# Substitutions in a minibinder against a DUF4178 protein

The target is a DUF4178 domain-containing protein from Nitriliruptoria.

Target sequence: MGARLKYAKVVDRDLFLRTGGEIRPGLDNRVALLGEAPAKAASFTVRRQWYDVEGAFTESWSIQDPHGRTVYEGLDREVVGGNQELADEIDDMLFEYADSGYQLVLAVDGREVARADFEVAETQVEDRDLT

Starting binder: MDLEEDFSPDERRPIRRNVRRFLRLAREAERASPEEAERLYERIAEIAEEEMNKARDHIPIYRLYNQIKHHAKNGGPSSQYERILRKLE

All structures and outcomes here are computed predictions, and none has been tested experimentally.

## H71N

In the binder's third helix, H71 hydrogen-bonds to the target's E73 backbone and rests against G74 and L75. Can asparagine stand in for it?

The variant ranks lower than the starting design, our template (the best design so far). N71 keeps only the L75 contact, so the lost hydrogen bond may matter in this setting.

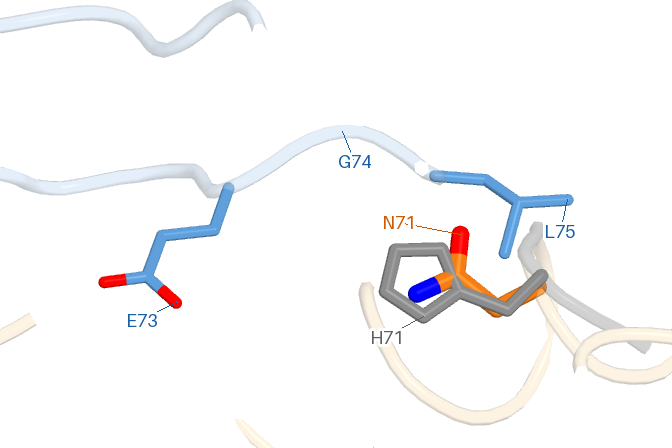
H71N beside target E73, G74 and L75, with the old side chain gray, the new one orange and target residues blue. Here and below, any dashes link polar atoms that lie close in one sampled model; only those that persist from model to model count as bonds in the text.

## Y62Q

Y62, on the same helix, lies against the target's K40 and L94 and hydrogen-bonds to its D92 backbone. What happens with glutamine here?

The substitution is predicted to destabilize the complex severely. No reliable binding arrangement emerges, which suggests that a polar group cannot replace the ring's broad surface.

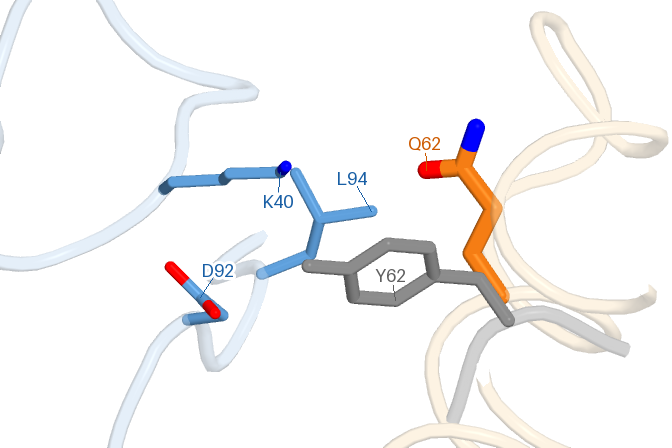
Y62Q with target K40, D92 and L94.

## M1G

The binder's first residue, M1, sits in a loop touching target E73. Does removing its side chain matter?

The change is predicted to be neutral. G1 makes no lasting contact, while binder R83 gains a salt bridge to target D76. The methionine appears dispensable.

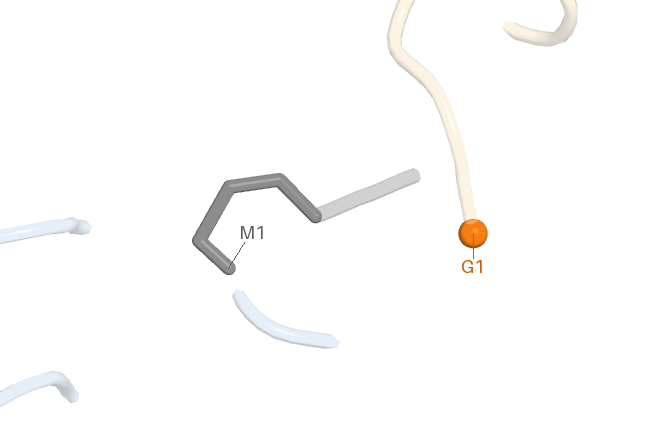
M1G, with the old binder laid onto the new pose and no target residue near enough to draw.

## Y62L

Leucine offers a hydrophobic alternative to Y62. Can it serve against the target's K40, D92 and L94?

This variant ranks far lower, and its placement on the target is uncertain. Taken with glutamine, it suggests the site needs tyrosine's aromatic shape, its hydroxyl, or both.

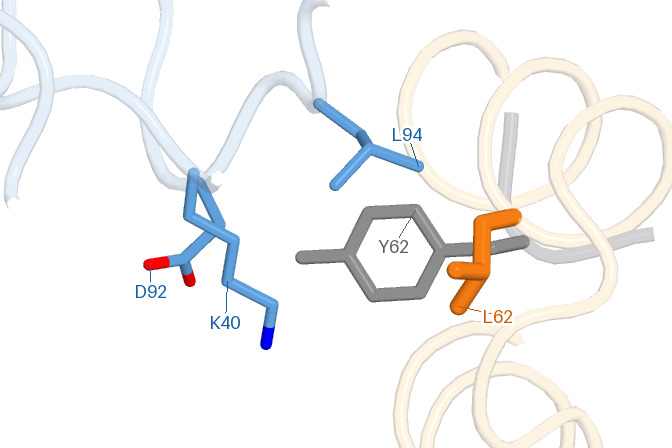
Y62L with target K40, D92 and L94.

## Q67H

Q67, in helix 3, lies along the target's Y72 and E73, hydrogen-bonding to the E73 backbone. How does histidine compare?

It is predicted to be highly deleterious. H67 keeps the hydrogen bond but leaves Y72. Binder H70 gains a bond to target Y72 but loses I90, and binder H71 loses E73 and G74. The rigid ring probably disturbs how the helix sits along the strand.

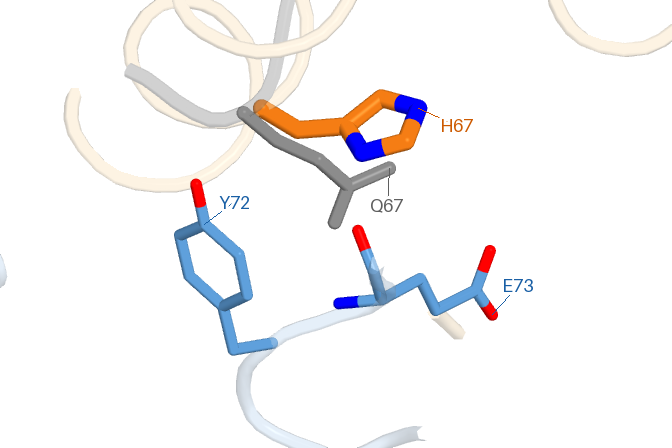
Q67H with target Y72 and E73.

## K73A

The binder's K73, in helix 3, only grazes target D91. Can it be trimmed to alanine?

The variant is predicted to bind worse. A73 has no persistent contact, and binder H71 slips off target G74. Lysine's charge may help near this acidic loop even without close contact.

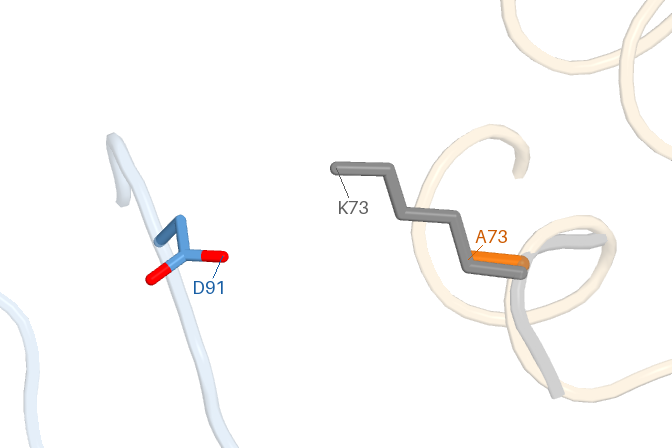
K73A with target D91.

## R63L

R63, in helix 3, touches target V71 and forms a salt bridge with E96. What does leucine do in its place?

It is predicted to be very damaging. L63 meets the target's V71 and L94, but the salt bridge is gone. A purely nonpolar side chain may suit this spot poorly, as it cannot satisfy nearby polar groups.

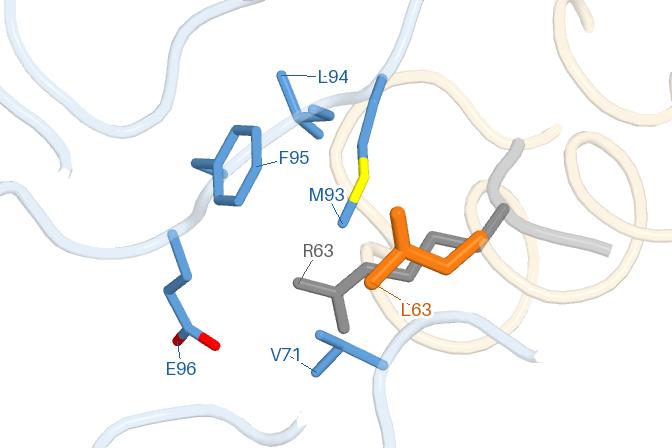
R63L with target V71, M93, L94, F95 and E96.

## Q80E

Q80, in helix 4, leans on target L75. How does the similarly shaped but charged glutamate fare?

The variant ranks much lower. E80 holds no stable contact, and target E73 loses its bonds to binder H71 and K87, pairing with R83 instead. Repulsion from the target's acidic E73 and D76 is a likely cause.

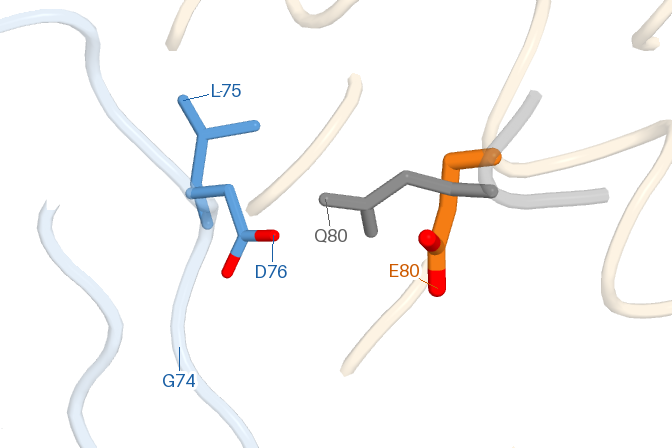
Q80E with target G74, L75 and D76.

## R83W

Also in helix 4, R83 just brushes target D76. What if it becomes tryptophan?

The complex is predicted to be strongly destabilized, with no dependable docking position. So faint an original contact does not explain this, though added bulk or lost positive charge could contribute.

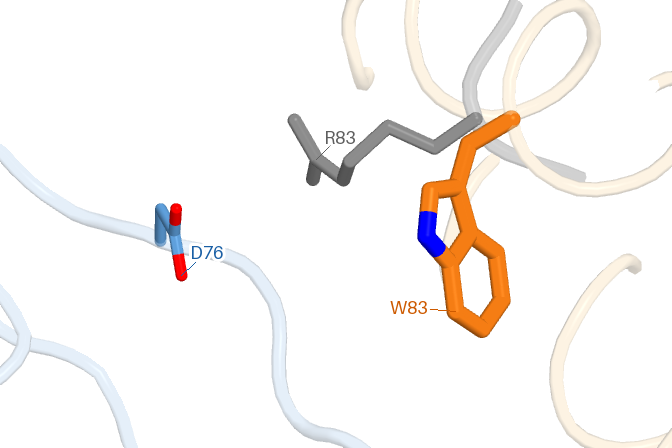
R83W with target D76.

## G76A

The binder's G76, in the loop between helices 3 and 4, has only a glancing contact with target L75. What does an added methyl group do?

The substitution is predicted to be beneficial, and this variant becomes the template. A76 nestles against L75, although binder H71 loses its packing with target G74. The methyl probably adds hydrophobic contact and may also stiffen the loop.

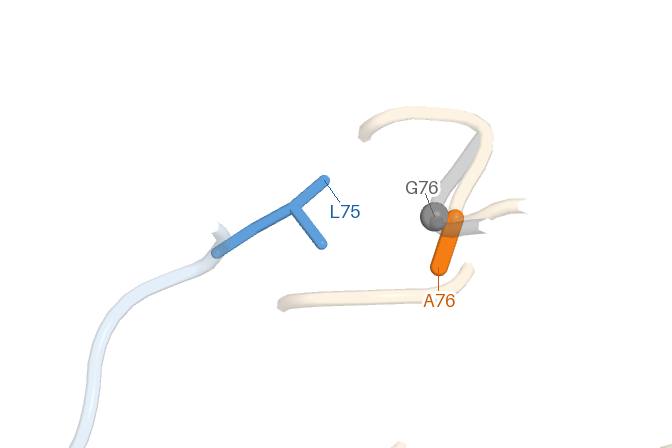
G76A with target L75.

## R63N

In the new template, R63 touches target V71, hydrogen-bonds to its backbone and pairs with E96. How does the shorter, uncharged asparagine compare?

The variant ranks higher, so N63 joins A76 in the template. N63 hydrogen-bonds to the target's L94 backbone, and binder N66 gains a bond to target Y72, while binder Y62 and H70 shed some contacts. The salt bridge is evidently optional. What arginine and asparagine share, and leucine lacks, is hydrogen bonding, which may be the real requirement.

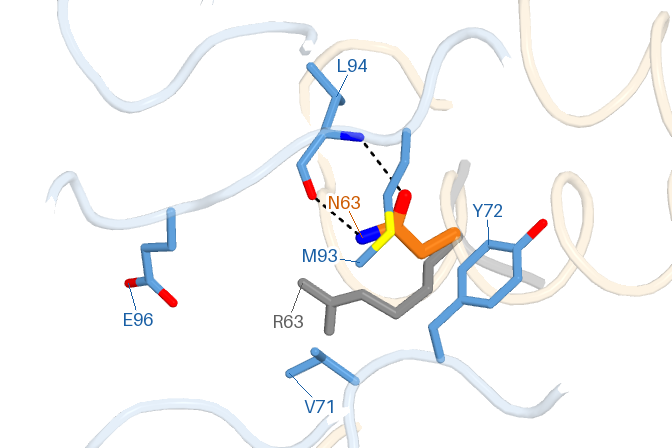
R63N with target V71, Y72, M93, L94 and E96.

## M1F

Binder M1 now touches target V71, and its backbone hydrogen-bonds to E73. Does an aromatic ring make a difference?

Phenylalanine is predicted to be tolerated, with no real gain, so the template keeps M1. F1 makes only a backbone-to-backbone bond with target T70. As with glycine, the side chain seems to matter little.

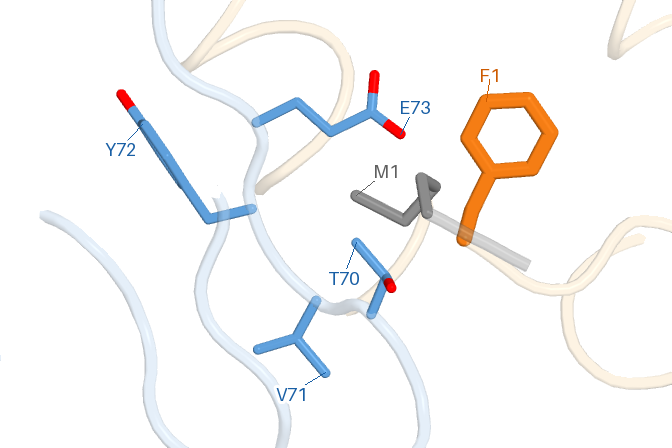
M1F with target T70, V71, Y72 and E73.

## H71F

Binder H71 now hydrogen-bonds to the backbone of target E73 and G74 and touches L75. What follows if its ring becomes nonpolar?

The variant ranks about level with the template and is not adopted. F71 lies against G74 and L75 without those bonds, so packing may offset their loss.

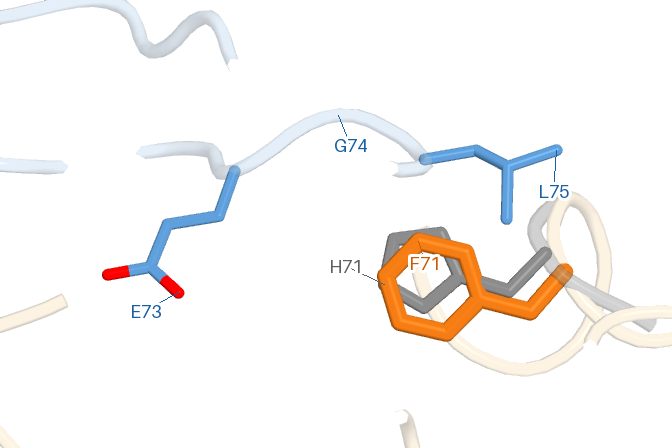
H71F with target E73, G74 and L75.

## H71A

Alanine removes the ring that meets target E73, G74 and L75. How much does that matter?

The change is predicted to be neutral, and H71 stays. A71 scarcely reaches L75, so neither the ring nor its bonds appear essential here. The contacts do not explain why asparagine ranks lower, but that comparison involves a template without A76 and N63.

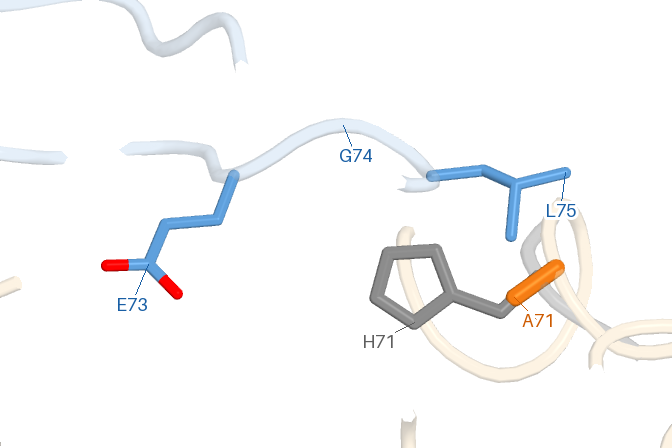
H71A with target E73, G74 and L75.

## I59M

I59, in helix 3, fits against the target's P38, L94 and E96. Does flexible methionine suit this patch?

It is predicted to bind worse. M59 reaches target F95 and keeps L94 and E96, but loses P38. Isoleucine's compact, branched shape probably fits more closely.

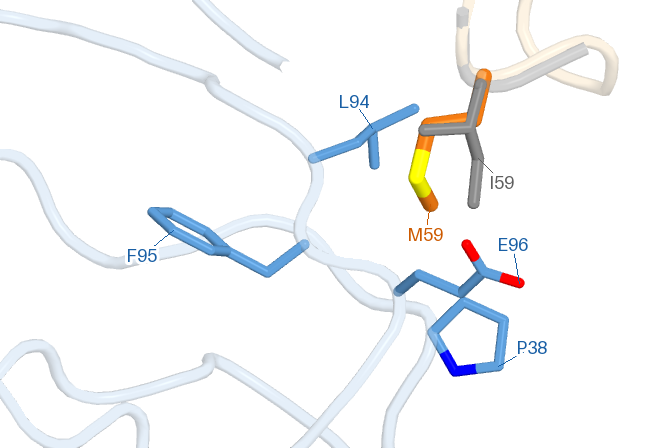
I59M with target P38, L94, F95 and E96.

## I59N

Asparagine brings a polar group to where I59 meets target P38, L94 and E96. How does it fare?

The substitution is predicted to be deleterious. N59 touches L94 and hydrogen-bonds to E96 but, like methionine, loses P38. The new bond apparently does not repay the lost hydrophobic packing.

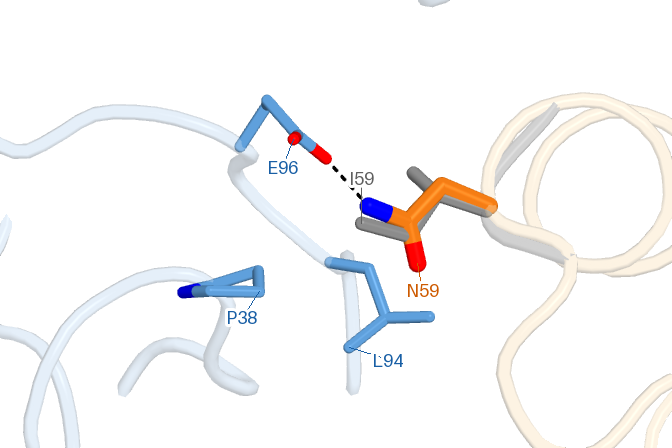
I59N with target P38, L94 and E96.

## What the target wants

The best design carries R63N+G76A. It ranks higher than the start, and its interface is predicted with confidence.

Final binder: MDLEEDFSPDERRPIRRNVRRFLRLAREAERASPEEAERLYERIAEIAEEEMNKARDHIPIYNLYNQIKHHAKNGAPSSQYERILRKLE

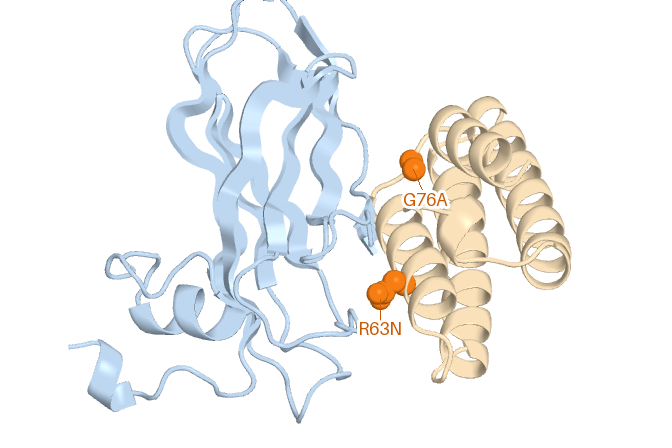
The final complex, with the target pale blue, the binder pale orange and side chains that differ from the start as orange spheres.

The predictions favor a helix 3 that combines hydrophobic packing with hydrogen bonds to the target's backbone. Around target L94, they prefer branched isoleucine at binder position 59, tyrosine at 62 and a hydrogen-bonding residue at 63, with asparagine the best tried. Glutamine at 67 suits target Y72 and E73. Binder N66 and H70 also bond to the target's backbone, though neither is varied.

Beside target L75, the predictions favor a small methyl group at binder position 76 and uncharged glutamine at 80. Binder K73, R83 and K87 supply positive charge near target D91, D76 and E73, respectively, though K87 is untested. Position 1 is permissive, and 71 accepts phenylalanine or alanine in the improved template.

The changes predicted to be most damaging, and so most worth avoiding, are replacing Y62 with glutamine or leucine, or placing leucine at 63, histidine at 67, glutamate at 80 or tryptophan at 83.